Student: The target is a phage tail assembly chaperone: MKDLLNTSAALDDLLMDEDVLTNGRWIRPDPDRDLRILTKPLGDDYTDMQARLQRKAAQGFGGDTSRLPAAQKRQINAKCLIKHALVNVENCVIGGQELDFDAFCALIQEPRGQKLLGLAFIAANMATDADADELKEAEGN

The starting design is an antibody Fv: VH: QVQLVQSGAEVKKPGASVKVSCKAFGYTFTNYRMHWVRQAPGQGLEWVGWISPGLGNTNYAQKFQGRVTMTRDTSISTAYMELSRLRSDDTAVYYCARDGGPDTEFYIWGQGTMVTVSS VL: DIQMTQSPSSVSASVGDRVTIACRASESIAKLLNWYQQRPGKAPQLLIYAASSLQSGVPSRFSGSGSGTDFTLTINSLQPEDFATYYCQQSYSSRRTFGGGTKLEIK

Computed backbone of the complex, before any changes:
């Protein structure tokens, strides 16, 4: 029987898929665009790196990370996302070229790539917030 | 250990088709594009195309559009390249190579498959 | 497609020499340029990625530089194992393209 315990009280849907935690999943962050981003959920390694880089950058502000310029915060966030979450990209076409993953990662670190960085974070958050049933449904259909 | 293992050498007549396989080991096959690159004897490297095994989409060099088909079987982590209407100038070593990723093992190549097209 | 022009097509040199190989892209590829070494009968091997980053296990006598459209591979103090063919390849576009190759031969 598919629901061996046959109970709506089962909590299996609250567990994150171990394969997704290790390998990530393909996400379509904007339903009006063909862009697909393969990303792991955001986890402790992302948060720890972000905190370390922000503390280091804030040394010039007496350790006050609230004083960091917005551009510097974006660059730190992009580096953390690239290091700990992003795995691949598909259908990223800019200037008539489909970008390789490395080119996508370089672009989202530039000021002109801010909207793409935003979509990358949307994808990572979607991978973080999705449950196992949603992940299986997205793969199948 | 990341490794790509290709099928053995093939001898074909002009007008035939050839299908070369590339089996992946040591990584999540569906996460990275598989590229195909060929090299005619004494010549340089020529990109043929890629397949994204997870999404199933492909991209082919213009020269091969309409003659090449790239497929995969995710259950056995194997990519395939089929080239049809073979000509003598298709004689080459055909390599599969994995696309790069966040790991340090970028651009892993298979050992190559010699395809000889002769009368 | 992004065209890659590599020069020279061949170089004759001696052990201990310094050799420089050039690669030009038809449009900007930022720093997304790889260098490969291919010995006879073998698959290509990655030497340098992102224009200047050495792949693990590659000797420090290899170095790369450049950005935009113009790139250089330099081999300092050639060793016998360095006589091979070298290729540049852009990784900016998923539609990868290679330079024509440079054959490095013993003088």
């Amino acid at each position: 029987m598919k629901d061996l315990l046959n109970t709506s009280a089962a909590l299996d849907d609250l567990l994150m898929d171990e394969d997704v935690l290790t390998n990530g999943r393909w996400i379509r962050p904007d339903p009006d665009r063909d862009l697909r981003i393969l990303t792991k959920p955001l986890g402790d390694d992302y948060t720890d790196m972000q905190a370390r880089l922000q503390r280091k950058a804030a040394q010039g502000f007496g350790g006050d990370t609230s004083r960091l310029p917005a551009a510097q915060k974006r660059q730190i966030n992009a580096k953390c996302l690239i290091k700990h979450a992003l795995v691949n990209v598909e259908n990223c076409v800019i200037g008539g070229q489909e970008l390789d993953f490395d080119a996508f990662c370089a672009l989202i670190q530039e000021p002109r790539g801010q909207k793409l960085l935003g979509l990358a974070f949307i994808a990572a958050n979607m991978a973080t917030d999705a449950d196992a049933d949603e992940l299986k449904e997205a793969e199948g259909n | 250990q990341v490794q790509l293992v290709q099928s053995g050498a093939e001898v074909k007549k002009p007008g035939a088709s050839v299908k070369v396989s590339c089996k992946a080991f040591g990584y999540t096959f569906t996460n990275y594009r598989m590229h195909w690159v060929r090299q005619a004897p004494g010549q340089g490297l020529e990109w043929v195309g890629w397949i994204s095994p997870g999404l199933g989409n492909t991209n082919y060099a213009q020269k091969f559009q309409g003659r090449v088909t790239m497929t995969r079987d995710t259950s056995i982590s194997t990519a395939y390249m089929e080239l049809s209407r073979l000509r003598s100038d298709d004689t080459a070593v055909y390599y599969c190579a994995r696309d790069g990723g966040p790991d340090t093992e970028f651009y892993i190549w298979g050992q190559g498959t010699m395809v000889t097209v002769s009368s | 497609d992004i065209q890659m022009t590599q020069s020279p097509s061949s170089v004759s040199a001696s052990v201990g020499d310094r050799v420089t190989i050039a690669c030009r892209a038809s449009e900007s590829i930022a720093k997304l340029l790889n260098w490969y070494q291919q010995r006879p009968g073998k698959a290509p091997q990655l030497l340098i990625y992102a224009a200047s980053s050495l792949q693990s296990g590659v000797p420090s006598r290899f170095s790369g530089s450049g950005s935009g459209t113009d790139f250089t591979l330099t081999i300092n103090s050639l060793q016998p194992e360095d006589f091979a063919t070298y290729y540049c390849q852009q990784s900016y576009s998923s539609r990868r393209t290679f330079g024509g190759g440079t054959k490095l031969e013993i003088k």

How does it sit?

Tutor: The structures and binding outcomes here are computational estimates, with nothing measured. Numbering is sequential along each chain; binder residues carry VH or VL, and unprefixed residues are the target's. VH R33 forms salt bridges with acidic E90, E98 and D100, and VL R96 also pairs with D100. VL Y92 and VL S94 hydrogen-bond backbone to backbone with D100 and E98, while VH L55 rests against W26, R36 and E90.

Student: What does the first trial, VH P102R, do?

Tutor: The modelled interface improves greatly, and this becomes the parent, the design to build on and compare against. The CDR-H3 proline only grazes L86 and V87. Arginine hydrogen-bonds to the K83 and L86 backbones and lies against H84, V87 and F101. Unlike proline, it has a backbone NH, and a main-chain bond with V87 appears. These gains probably outweigh its closeness to positive K40.

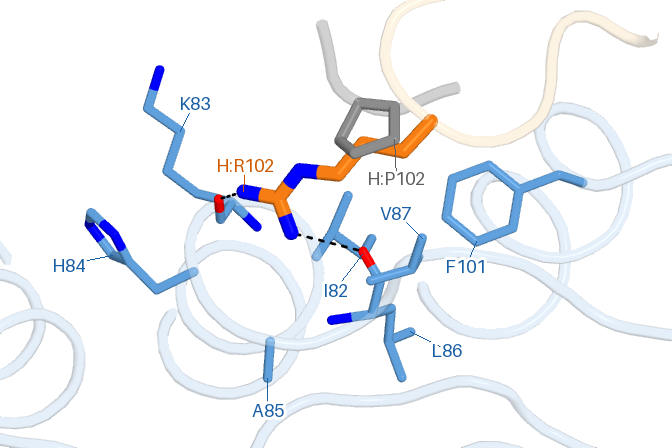
VH P102R beside I82 through V87 and F101, with the old side chain gray, the new orange and target residues blue. Only one of the repeated predictions is pictured each time, with dashes for its possible hydrogen bonds; the text counts only contacts that most of the models share.

Student: And VH L55E with VH D99N?

Tutor: The pair is predicted to be deleterious. In CDR-H2, glutamate gains a salt bridge with R36 but gives up leucine's packing against W26, E90 and E134, and puts negative charge near E90. That may outweigh removing the like charge beside D100 through VH D99N, though neither substitution is isolated.

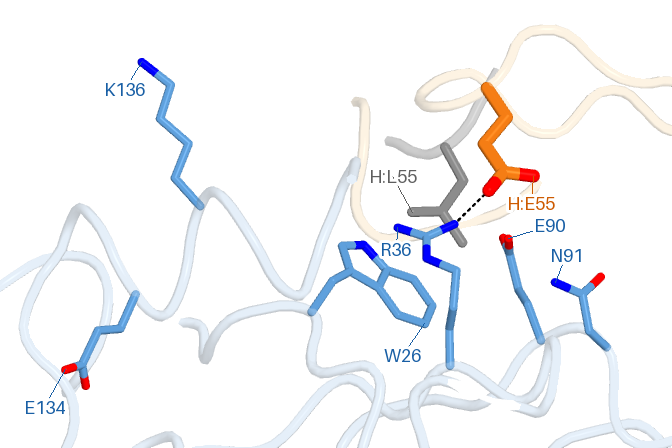
VH L55E among W26, R36, E90 and E134.

Student: What about VH N31F with VL E27N?

Tutor: The modelled interaction gets weaker. In CDR-H1, phenylalanine keeps contact with L38 but cannot replace asparagine's hydrogen bond to the N23 backbone, and VH T28 loses its bond to N23 too. VL E27N removes only a faint contact with Q97. Either substitution could contribute.

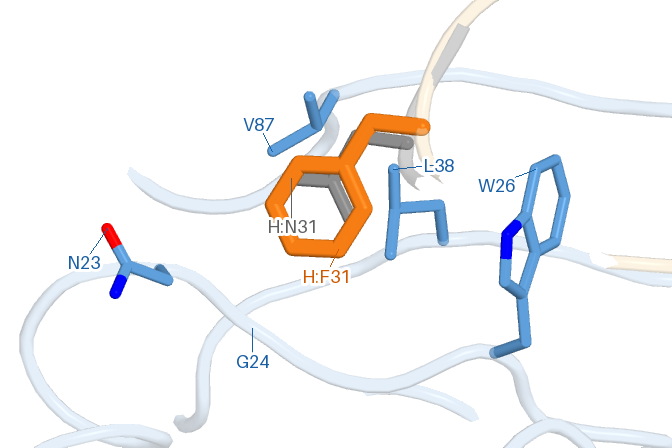
VH N31F near N23, W26 and L38.

Student: How does VL Y92L fare?

Tutor: It is less likely to bind than the parent, by the model. This CDR-L3 leucine retains tyrosine's packing against L99 and A103 and its backbone bond with D100, so its own contacts don't explain the drop.

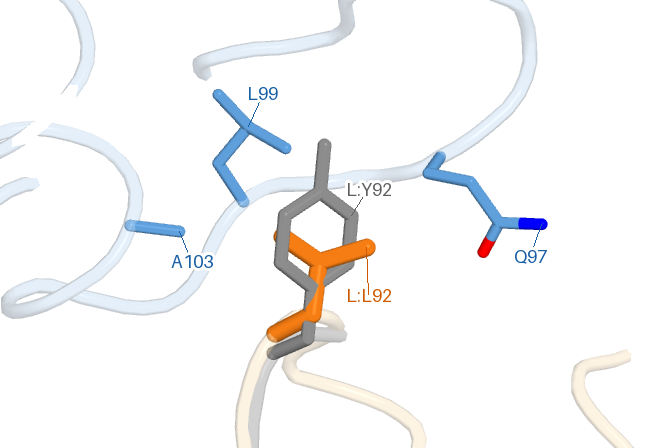
VL Y92L beside Q97, L99 and A103.

Student: And VH N31Y plus VL S93T?

Tutor: The modelled interface deteriorates. Tyrosine keeps the hydrogen bond to the N23 backbone and adds one to G24, while threonine trades serine's bond to Q97 for packing. Elsewhere, VH T28 loses its bond to N23 and VH R33 its salt bridge with D100, which may cost more than the new contacts provide.

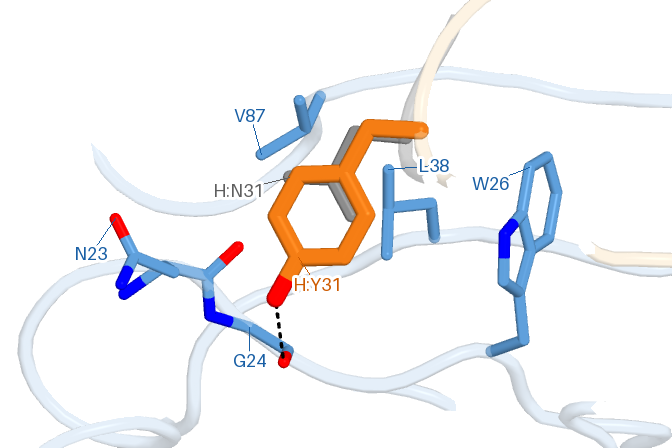
VH N31Y near N23, G24 and L38.

Student: What happens with VH G101F and VL S91R?

Tutor: Together they are predicted to be severely damaging. Arginine forms salt bridges with D100 and D102, where serine only skims D100. But the CDR-H3 glycine lies lightly along V87, N88 and D100 through D102, whereas phenylalanine just brushes V87, and VH R102 loses its backbone bond with V87. The added bulk plausibly displaces the loop.

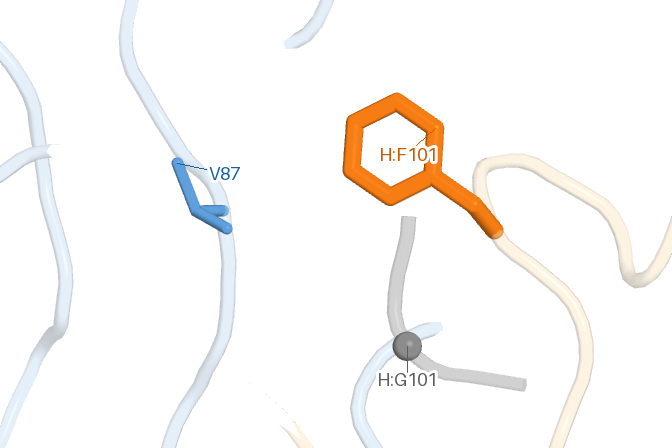
VH G101F near V87, with the old binder laid onto the new pose.

Student: And VH N31I with VH P53Q?

Tutor: The modelled interaction gets much weaker. Isoleucine touches N23 and L38 but lacks asparagine's side-chain hydrogen bond. Glutamine finds no lasting contact where proline grazes K136, and neighbouring VH G54 loses its backbone bond with K136. Proline may help shape CDR-H2, but the two effects can't be separated.

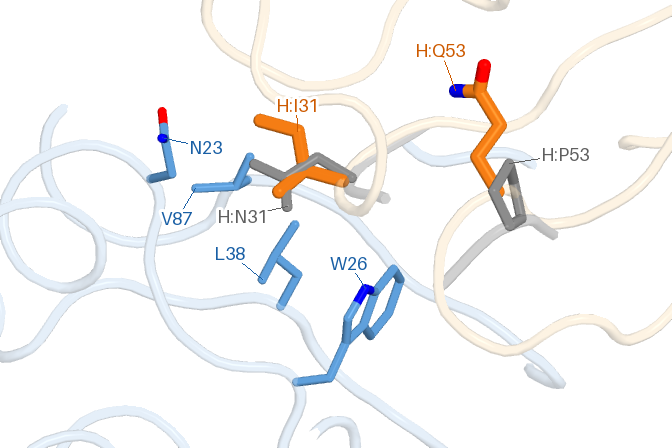
VH N31I and VH P53Q with N23, W26, L38 and V87.

Student: What does VL L32F do?

Tutor: It is predicted to be deleterious. The CDR-L1 ring keeps leucine's contacts with D102 and A103 and also reaches A106, yet VH R33 loses its salt bridge with D100. Accommodating the ring may shift the interface.

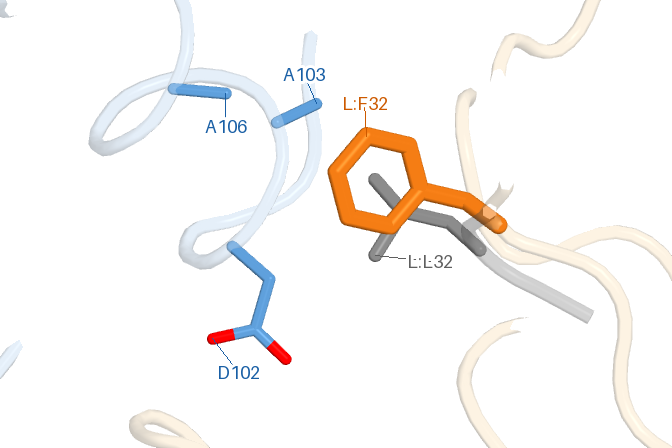
VL L32F beside D102, A103 and A106.

Student: How about VL S93L with VL S94T?

Tutor: This design is more likely to bind, by the model, and becomes the parent, keeping VH P102R. Leucine exchanges serine's hydrogen bond to Q97 for packing against Q97 and L99. Threonine preserves serine's bonds with E98 and also touches D100. The pair seems to add nonpolar contact along this target loop while retaining a useful hydroxyl.

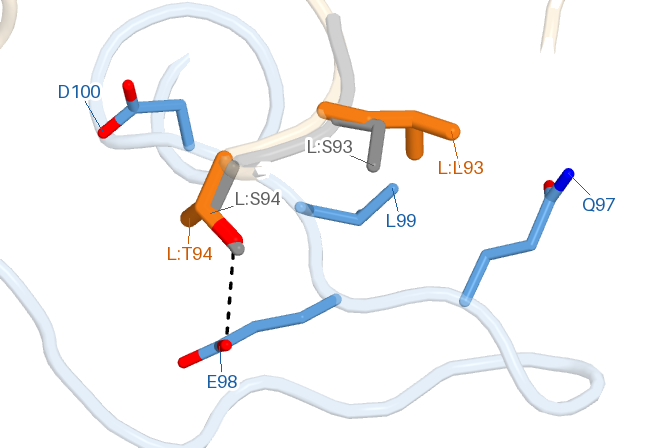
VL S93L and VL S94T along Q97, E98, L99 and D100.

Student: And VL E27S?

Tutor: The substitution is predicted to be neutral, so the parent stays. The shorter serine drops glutamate's hydrogen bond to Q97, suggesting that this CDR-L1 contact contributes little.

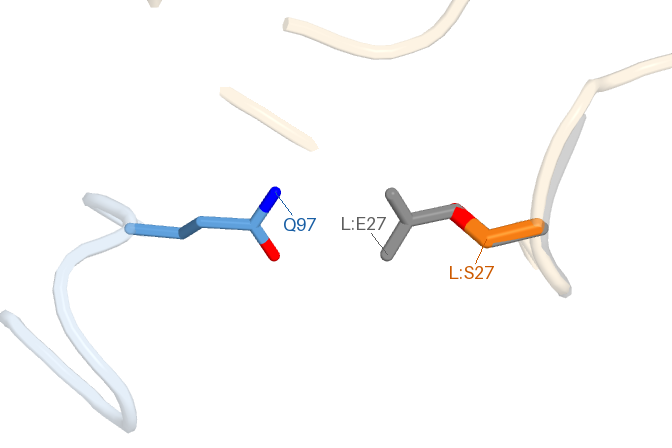
VL E27S near Q97.

Student: What comes of VH N57F with VH R102D?

Tutor: By the model, it is far less likely to bind. No reliable pose emerges, so the new contacts are unknown. Phenylalanine cannot make asparagine's hydrogen bond to E90, and aspartate lacks arginine's reach and its donors for the K83 and L86 backbones. Either loss could matter.

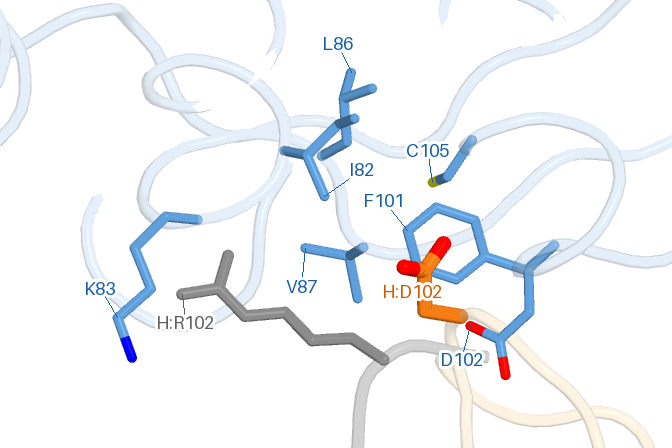
VH R102D near K83, L86 and V87, with the variant laid onto the earlier design's pose.

Student: And VH N31G alone?

Tutor: It is predicted to be tolerated, leaving the parent unchanged. Glycine gives up the N23 and L38 contacts but keeps the backbone bond to N88. Asparagine's side chain therefore looks dispensable, and the earlier setbacks involving this position may reflect bulk or the accompanying substitutions.

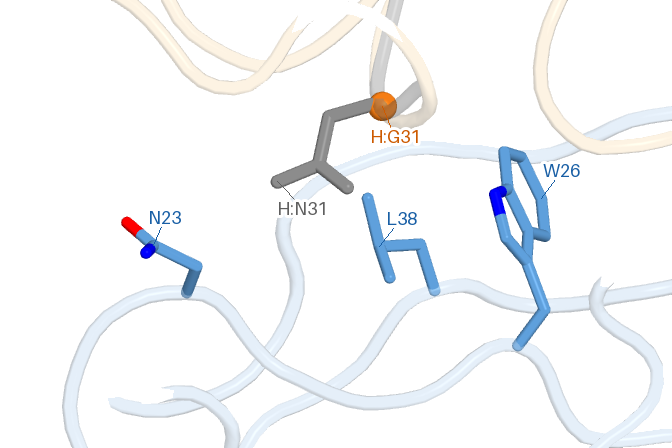
VH N31G near N23, W26 and L38.

Student: What about VL T94Y?

Tutor: The modelled interface deteriorates sharply. Tyrosine reaches new hydrogen bonds with N88 and the V89 backbone, but loses threonine's side-chain bond to E98. Meanwhile VH R33 loses its V89 bond and D100 salt bridge, so the ring probably crowds that arginine.

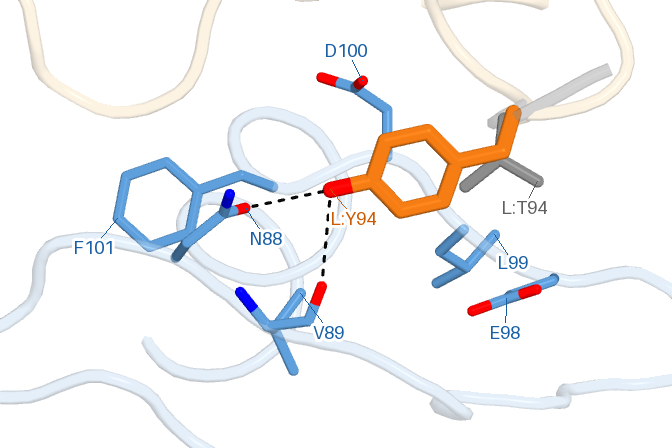
VL T94Y among N88, V89, E98 and D100.

Student: And VL L32N?

Tutor: The modelled interaction stays about the same, and the parent is kept. Asparagine hardly reaches D102 and A103, so leucine's packing there appears to matter little.

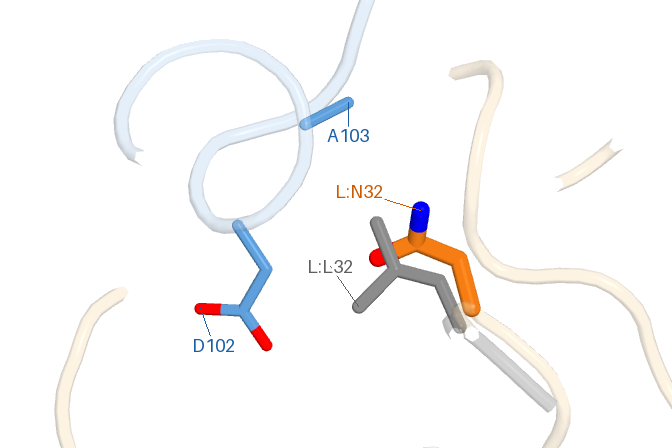
VL L32N beside D102 and A103.

Student: Which design is best overall?

Tutor: The one carrying VH P102R, VL S93L and VL S94T, which has a confidently predicted interface and is far more likely to bind than the start, by the model: VH: QVQLVQSGAEVKKPGASVKVSCKAFGYTFTNYRMHWVRQAPGQGLEWVGWISPGLGNTNYAQKFQGRVTMTRDTSISTAYMELSRLRSDDTAVYYCARDGGRDTEFYIWGQGTMVTVSS VL: DIQMTQSPSSVSASVGDRVTIACRASESIAKLLNWYQQRPGKAPQLLIYAASSLQSGVPSRFSGSGSGTDFTLTINSLQPEDFATYYCQQSYLTRRTFGGGTKLEIK

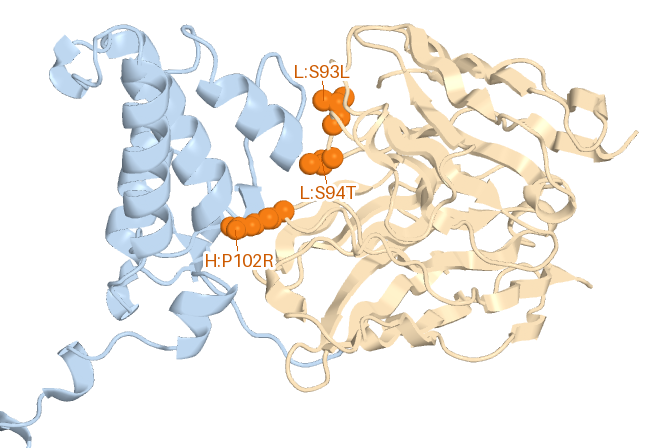
The final complex, with the target pale blue, the binder pale orange and side chains differing from the start as orange spheres.

Student: So what does this target want from a binder?

Tutor: The predictions favor hydrogen bonds to its exposed backbone and positive charge facing its acidic patch. The clearest preference is arginine at VH 102, against K83 through V87. VH R33 and VL R96 supply the salt bridges; neither is varied, but every trial that loses the VH R33 bridge to D100 fares worse. Along Q97 through D100, the favored combination is tyrosine at VL 92, leucine at VL 93 and a small hydroxyl-bearing residue at VL 94.

Paired trials more tentatively support keeping VH P53, VH L55, VH N57 and VH G101. VH 31 and VL 27 tolerate smaller residues, and VL 32 a polar one. Avoid large rings at VL 32 and especially VL 94, where extra contacts seem to come at the expense of established ones.